User: The target is the thiamine biosynthesis protein ThiS from Filimonas: MQVQINHQSFSLPEGQPASVTQLLQQAGFTGQTGIALAVNNKVVPRHLWPFHLLQQGDSITLISATQGG

The starting nanobody is: QVQLVESGGGLVQAGGSLRLSCAASGRTISTYTMGWFRQAPGKEREIVGAIFILSGITYYADSVRGRVTISRDYAQNTVYLQMNSLKPEDTAVYYCAAGKDVPILGVRQESKYDYWGQGTQVTVSS

Predicted structure:
């Protein structure tokens, strides 16, 4: 399954459904605060990350608030 | 404390295929990000692709997308770069690199990789 993260294409392993939480955990963002996330230009609130399943071709935008709030 | 040795380079005709190997020693690579980089004559070194070993997430540069595949072998502590449909512009020295805690948005940044192999030459003839 292929997704874009900040305009870079990544391939997720086959046979595993991937929630936003799983992507962030696998990408090393586990427990990090100050991150906003959108999928296909629609903000996904943090409490919904474990339930939002990524689909083929999804465009994910990550914004870190650590660069000036 | 991780030593990386690339192998499998050589001369191949355009349109051909080649599989590079990167054998790691000193530590298991299971929690590392493994990157493949290349440097063509007269050019800056650039990423080819990477794999986040634990998750299986892979990244490929646009110039090679659809033509390369990175895979892992836990038992051999090795990653592979399978290259297909090779073009003369793929001619370069290919390097394997390993980094701990490489951010996914920093996957292209050489400074995020702590260990580097010596490189293996790939030459693609017309």
């Amino acid at each position: 399954m292929q997704v874009q993260i900040n305009h870079q294409s990544f391939s997720l392993p086959e046979g595993q459904p991937a929630s936003v939480t799983q992507l962030l955990q696998q990408a090393g963002f586990t427990g990090q605060t100050g991150i906003a996330l959108a999928v296909n230009n629609k903000v996904v609130p943090r409490h919904l990350w474990p339930f939002h399943l990524l689909q083929q071709g999804d465009s994910i935008t990550l914004i870190s608030a650590t660069q000036g709030g | 404390q991780v030593q990386l040795v690339e192998s499998g380079g050589g001369l191949v005709q355009a349109g051909g295929s080649l599989r590079l190997s990167c054998a790691a020693s000193g530590r298991t690579i299971s929690t590392y990000t493994m990157g493949w980089f290349r440097q063509a004559p007269g050019k800056e070194r650039e990423i080819v692709g990477a794999i986040f070993i634990l998750s299986g997430i892979t990244y490929y540069a646009d110039s090679v997308r659809g033509r390369v595949t990175i895979s892992r072998d836990y038992a051999q502590n090795t990653v592979y770069l399978q290259m297909n449909s090779l073009k003369p512009e793929d001619t370069a020295v290919y390097y394997c690199a390993a980094g701990k805690d490489v951010p996914i948005l920093g996957v292209r940044q050489e400074s995020k990789y702590d260990y580097w192999g010596q490189g293996t030459q790939v030459t693609v003839s017309s």

How does it sit on the target?

Advisor: It uses CDR2 and CDR3, numbered here sequentially along the chain. In CDR2, S55 rests against target Q26, I57 against target F10, L12 and Q26, and Y59 against target Q8 and F10, while T58 forms a backbone hydrogen bond with target S11. In CDR3, I104 meets target F10 and A27, L105 meets target I5 and N6, and V107 also reaches target F10. Framework R65 touches target S9. All structures and binding outcomes here are computed, not measured.

User: In what direction, if any, would S55W+I57L+L105H move binding to the target?

Advisor: Downward, by prediction, so the starting design remains the running best. The binder's S55 and I57 lie against target Q26, and its L105 against target I5 and N6, but the candidate has no dependable pose. Tryptophan adds bulk and histidine adds polarity; either might disturb the fit.

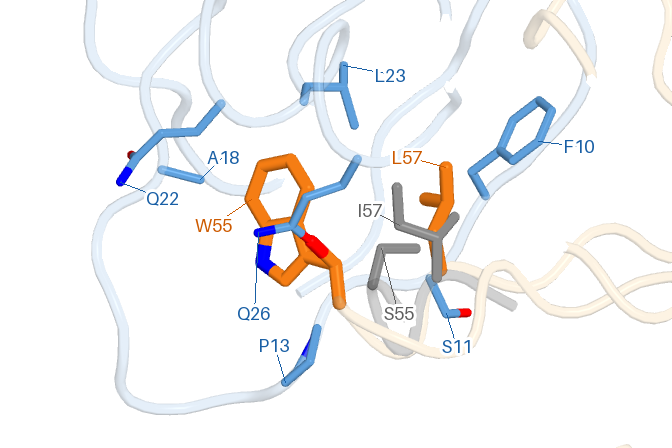
S55W and I57L near target F10 and Q26, with old side chains gray, new ones orange and target residues blue. These views use one predicted model apiece and draw its polar contacts as dashes; only those that persist from model to model count as bonds in the text.

User: Should I expect T28S+T31D+I104T+Q109E to leave binding intact, or change it?

Advisor: Expect a change for the worse. Of these binder positions, only 104 has steady contacts, with target F10 and A27. The new pose is uncertain, but polar threonine plausibly suits that nonpolar surface less than isoleucine.

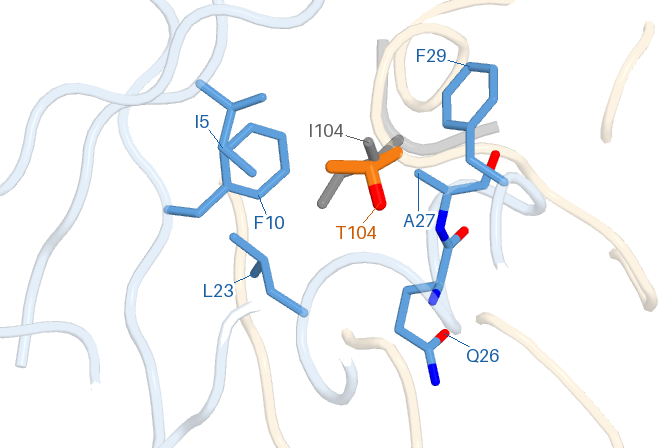
I104T with target I5, F10, A27 and F29.

User: Is binding impaired by L54R+D101G+P103N?

Advisor: Not at all; it is predicted to be enhanced, and this becomes the running best. None of the old side chains holds a steady contact. Now binder N103 lies against target G28 and F29, and G101 grazes target G28, while R54 has no lasting partner.

Elsewhere in the binder, F52 gains target A27, R108 gains target Q8, and S55 hydrogen-bonds to the target's Q26 backbone. I104 adds target I5 and F29 and a backbone hydrogen bond with A27, while L105 shifts to target F29 and L62. Removing a proline and adding a glycine may let CDR3 settle closer, though no mutation is tested alone.

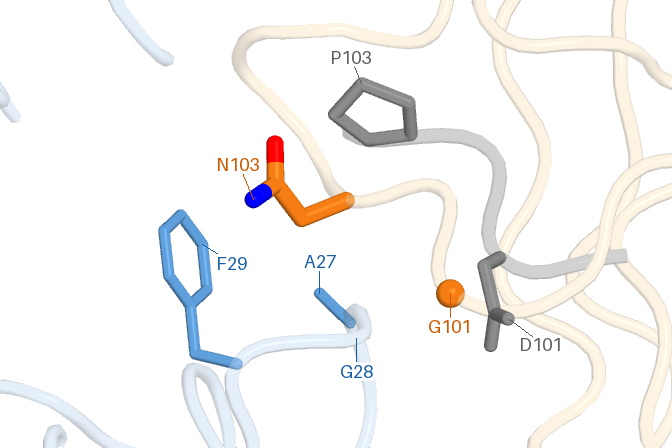
P103N and D101G beside target A27, G28 and F29.

User: Could you help me understand the effect of S55E+G56S+I57T on recognition of the target?

Advisor: Predicted recognition suffers greatly, and no reliable pose emerges. Glutamate replaces the binder's serine that bonds to the target's Q26 backbone, serine enlarges a glycine skimming target S11 and P13, and threonine offers less nonpolar surface to target F10, L12 and A27. Any of these could contribute.

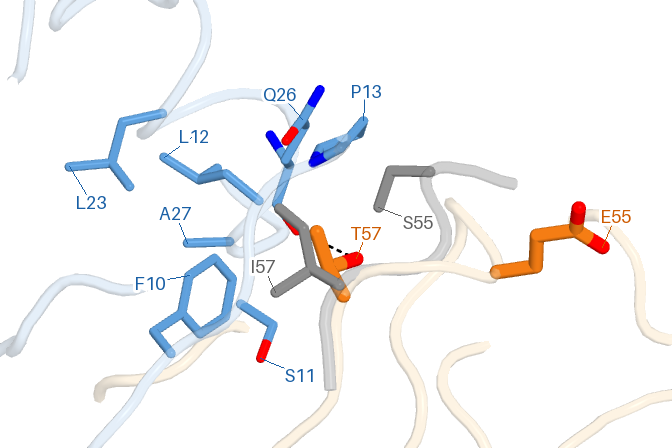
I57T and S55E near target F10, L12, Q26 and A27.

User: Which way, if any, would F52V+S55I+L105F move binding?

Advisor: Sharply downward in the predictions, with the binder's placement unresolved. Valine may fall short of target A27, which binder F52 reaches. Isoleucine lacks the hydroxyl of binder S55 beside target Q26, and phenylalanine demands more room near target F29 and L62.

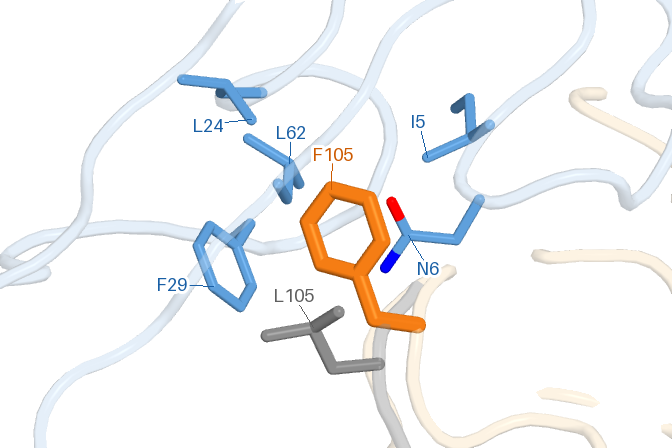
L105F with target I5, F29 and L62.

User: Should I expect S55P+G101K+L105S to preserve binding or change it?

Advisor: Expect it to become much worse. Proline cannot donate a hydrogen bond to target Q26, lysine adds bulk and charge beside target G28, and serine gives up leucine's nonpolar cover of target F29 and L62. Without a trustworthy pose, these remain possible explanations.

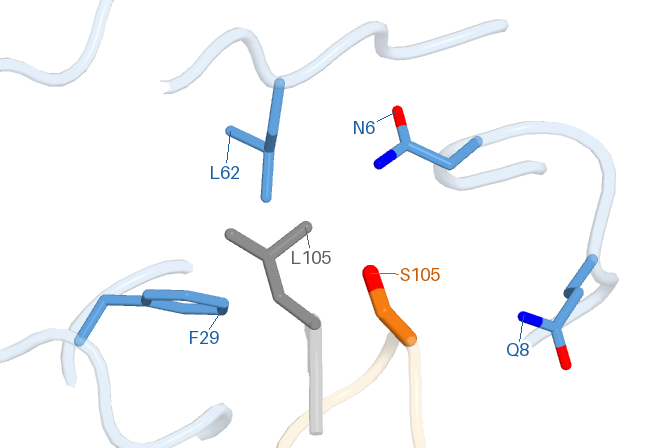
L105S near target F29 and L62.

User: Is binding impaired by Y59L+V102S+I104M?

Advisor: Yes, it is predicted to be impaired, although the contacts survive. Binder L59 still meets target Q8 and F10, and S102 brushes target A27 and G28 as valine does. Binder M104 keeps isoleucine's contacts and even reaches target L23. Losing the aromatic ring or adding a flexible methionine may cost something, but the contacts alone don't explain the decline.

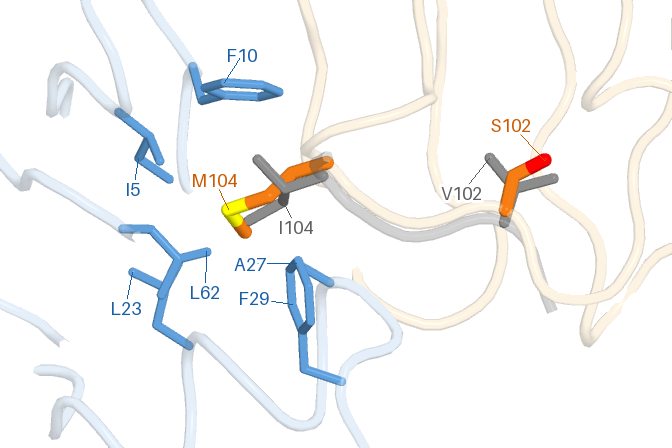
I104M and V102S with target F10, L23, A27 and F29.

User: How does S55R+Y59K+I104M affect recognition?

Advisor: Modelled recognition suffers badly, leaving no credible pose. Long, positively charged side chains replace the binder's small serine at target Q26 and its aromatic ring at target Q8 and F10. Since M104 fits into a pose in the previous candidate, those two are the likelier suspects.

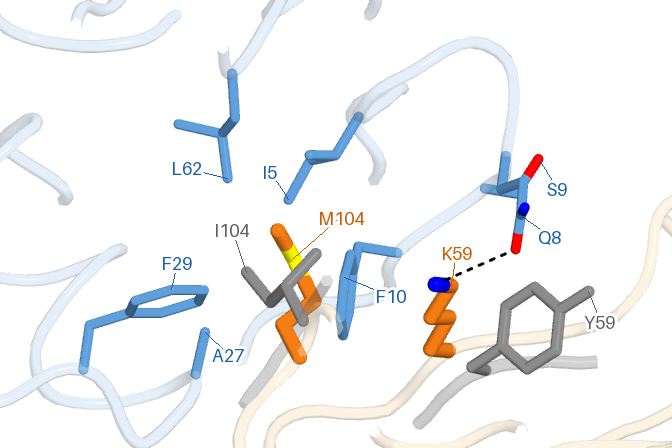
I104M and Y59K near target I5, Q8, F10 and F29.

User: In what direction would T58I+Y59D+V102N move binding, if at all?

Advisor: Far downward, according to the predictions, and the pose is undetermined. Binder T58 bonds to target S11 through its backbone, which isoleucine could also do, and V102 only skims target A27 and G28. My main suspect is aspartate, a short, charged substitute for tyrosine against target F10.

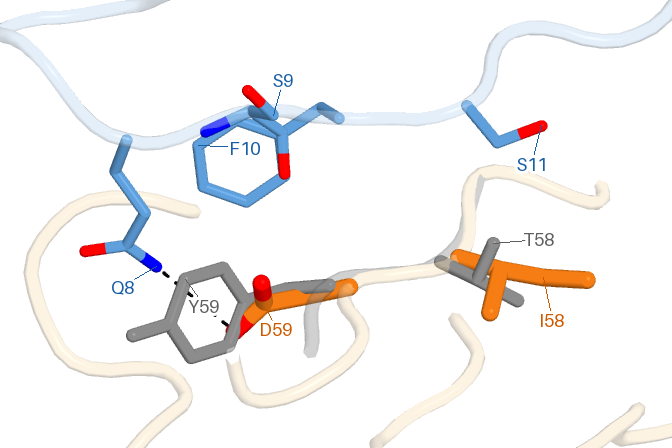
Y59D and T58I along target Q8, S9, F10 and S11.

User: Would F52H+S55G+Y59H+L105M leave binding intact or change it?

Advisor: The predicted change is much for the worse, with no settled pose. Smaller, more polar rings replace the binder's aromatics at target A27 and F10, glycine removes the side chain at target Q26, and methionine replaces branched leucine at target F29 and L62. Bulk alone seems unlikely to explain the poor results at binder position 55, since shrinking it also accompanies a loss.

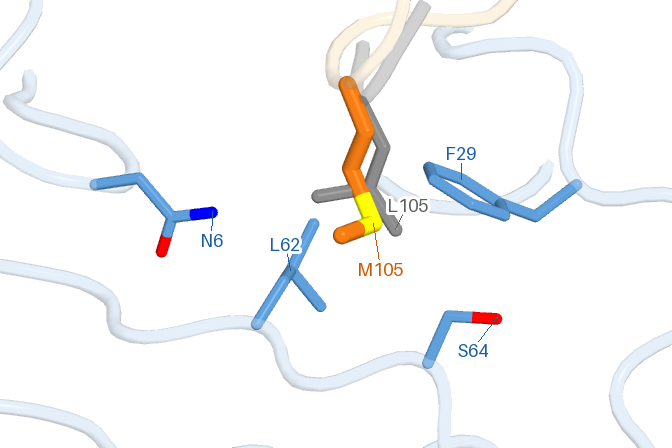
L105M beside target F29, L62 and S64.

User: Does Y59I+V107F+R108N impair binding?

Advisor: Yes, severely in the predictions, which cannot place the binder with confidence. Binder Y59 and V107 share target F10, while Y59 and R108 share target Q8. Removing one ring, adding another and shortening the arginine probably disrupts their joint fit along this strand.

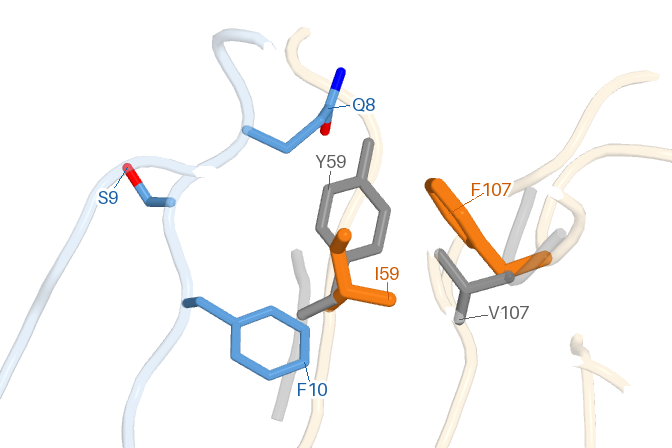
Y59I and V107F beside target Q8, S9 and F10.

User: What is the effect of G56S+Y59R+I104V on recognition?

Advisor: Predicted recognition suffers. Binder S56 sits more firmly against target P13 than glycine does, R59 keeps target Q8 and F10 and adds a hydrogen bond to Q8, and V104 retains isoleucine's contacts. However, binder R108 loses target Q8, perhaps because the two arginines compete. The added hydrogen bond does not guarantee a better design.

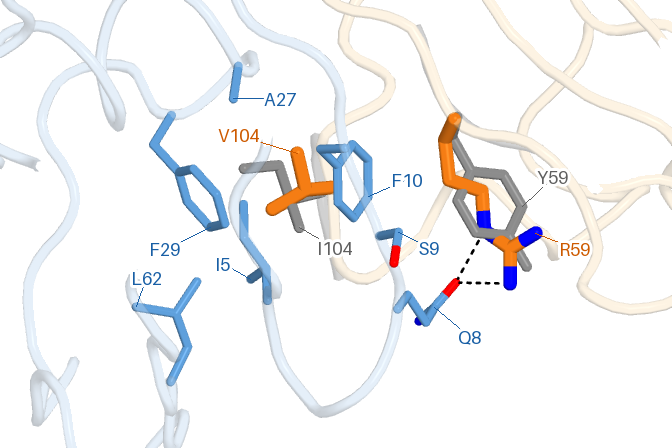
I104V and Y59R with target I5, Q8, F10 and F29.

User: Which way, if any, would S55I+Y59H+L105W shift binding?

Advisor: Steeply downward, as computed, and the pose is unreliable. The binder loses its hydroxyl beside target Q26, presents a smaller ring to target Q8 and F10, and brings a much larger side chain to target F29 and L62. S55I and Y59H each appear in earlier poor candidates, though always with other mutations.

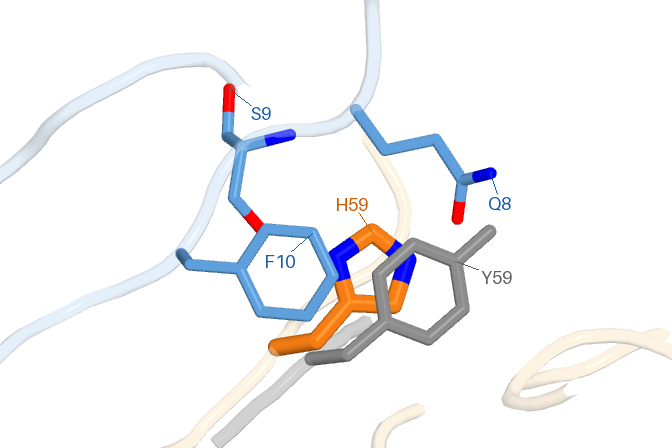
Y59H next to target Q8, S9 and F10.

User: Should I expect T28S+M34V+I104V to leave binding as it is, or change it?

Advisor: Expect a change for the better; these mutations carry forward into the running best. Binder V104 keeps target I5, F10, A27 and F29, along with the backbone hydrogen bond to A27. The CDR1 positions have no steady contact before or after. Binder F52 gains target G28, while R108 loses target Q8.

I104V and that same loss also occur in the poorer G56S+Y59R+I104V candidate, so neither decides the outcome alone, and competing arginines are not needed to explain the lost contact. Valine appears to fit, but the gain could come from CDR1 indirectly.

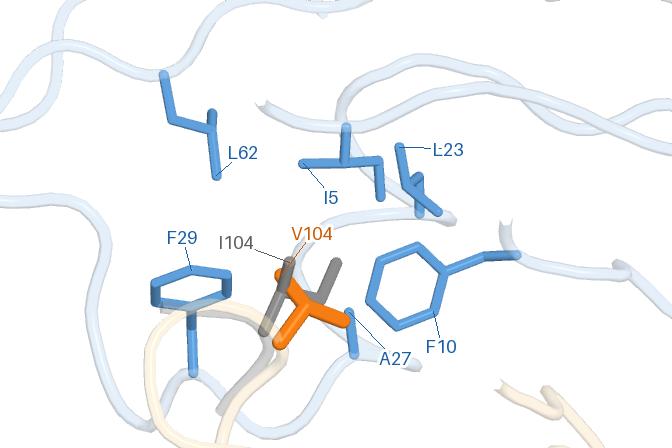
I104V among target I5, F10, A27 and F29.

User: Is binding impaired by T31D+T33V+I53V+K100E?

Advisor: No, predicted binding is enhanced, making this the running best. None of these binder positions steadily touches the target in either form. Binder R108 regains target Q8 and F52 loses target G28; in this design Y59 also hydrogen-bonds to target Q8. The added negative charge or altered loop support might help, but the contacts leave the cause open.

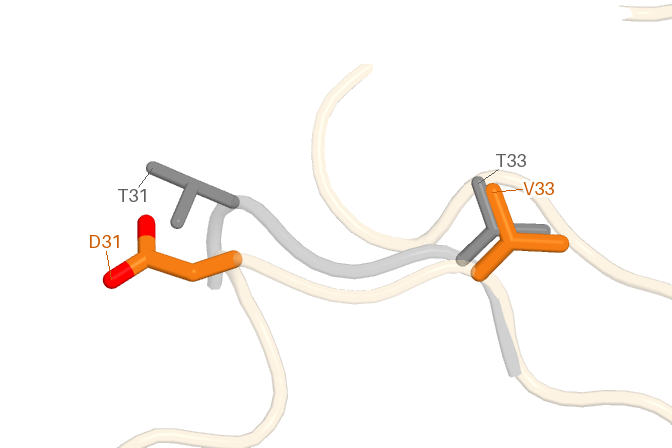
T31D and T33V, with no target residue close enough to be drawn.

User: Help me understand what Y59L+V104L+L105F does to recognition.

Advisor: Recognition suffers greatly in the predictions. Binder L59 keeps target F10 but loses Q8 and its hydrogen bond. Binder L104 additionally reaches target L62, and F105 extends beyond target F29 and L62 to I63 and S64, while V107 loses target F10. The larger CDR3 side chains may pull the loop away from the shared F10 site, so their wider reach need not mean a better fit.

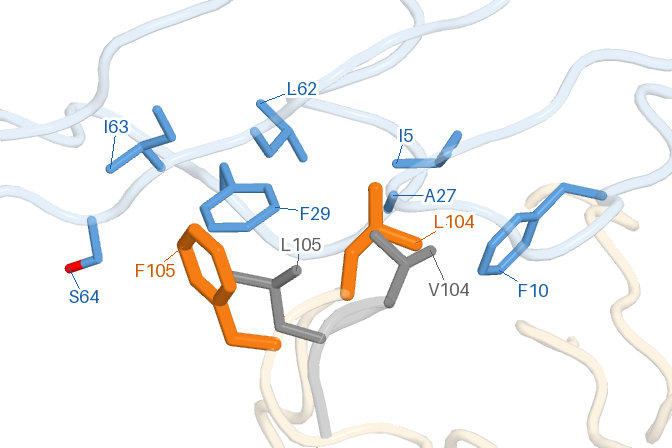
V104L and L105F with target F10, F29, L62, I63 and S64.

User: In what direction, if any, would G56W+I57L+Q109T move binding?

Advisor: Downward, by prediction. Binder W56 leans on target P13, which glycine only grazes. Binder L57 keeps target F10 and A27 but trades Q26 for L12, and position 109 stays clear. Binder F52 gains target G28 and R65 hydrogen-bonds to target S9. Loosening the hold on the target's helix at Q26 might outweigh these gains.

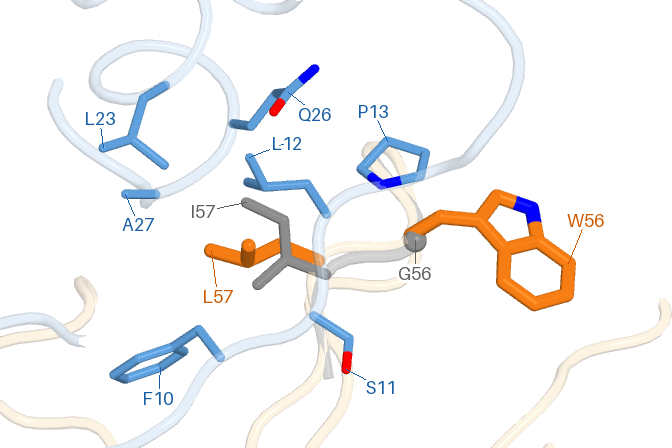
I57L and G56W near target F10, L12, P13 and Q26.

User: Should I expect Y59W+Q109N+K112L to leave binding intact, or change it?

Advisor: Expect it to stay essentially intact; the running best is unchanged. Like tyrosine, binder W59 lies against target F10 and hydrogen-bonds to target Q8, though it loses the packing against Q8. Binder positions 109 and 112 have no steady contact either way. A large aromatic side chain that can donate a hydrogen bond seems to suit this spot.

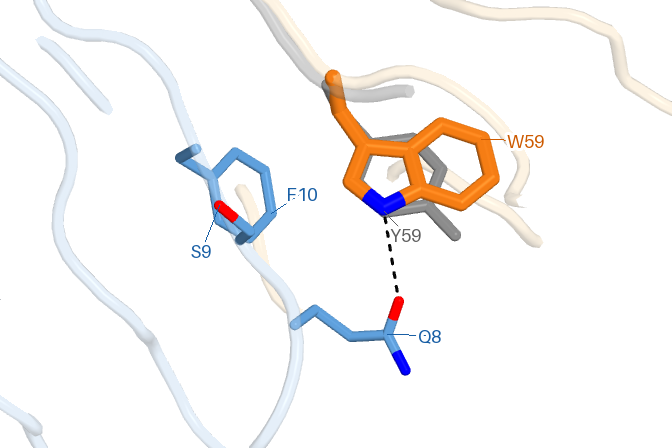
Y59W beside target Q8, S9 and F10.

User: Which design is best overall, and what does this target want from a binder?

Advisor: The best combines L54R+D101G+P103N, T28S+M34V+I104V and T31D+T33V+I53V+K100E. It is predicted to bind far better than the start, with moderate confidence in its interface.

Its sequence is: QVQLVESGGGLVQAGGSLRLSCAASGRSISDYVVGWFRQAPGKEREIVGAIFVRSGITYYADSVRGRVTISRDYAQNTVYLQMNSLKPEDTAVYYCAAGEGVNVLGVRQESKYDYWGQGTQVTVSS

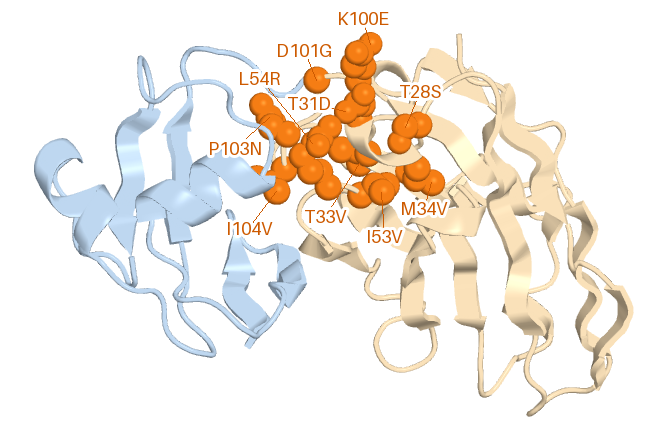
The whole final complex, with the target pale blue, the binder pale orange and side chains differing from the start as orange spheres.

The predictions favor close nonpolar cover of target F10 and its neighbors I5, A27, F29 and L62. On the binder, that means isoleucine at 57, compact valine or isoleucine at 104, leucine at 105 and valine at 107, with F52 against target A27. They also favor tyrosine or tryptophan at binder 59, spanning target F10 and Q8, and serine at 55, bonding to the target's Q26 backbone. Backbone hydrogen bonds from binder T58 to target S11 and from V104 to target A27 accompany this packing. Binder N103 covers target G28 and F29, with a small G101 nearby, and R108 reaches target Q8.

The predictions disfavor candidates that replace binder S55, I57 or L105, enlarge G56, put longer or polar side chains at 104, or give up the large aromatic at 59. Because mutations come in groups, these are patterns rather than isolated effects. The predicted gains come mostly with changes around the existing contact residues, while the chemistry of that core is preserved.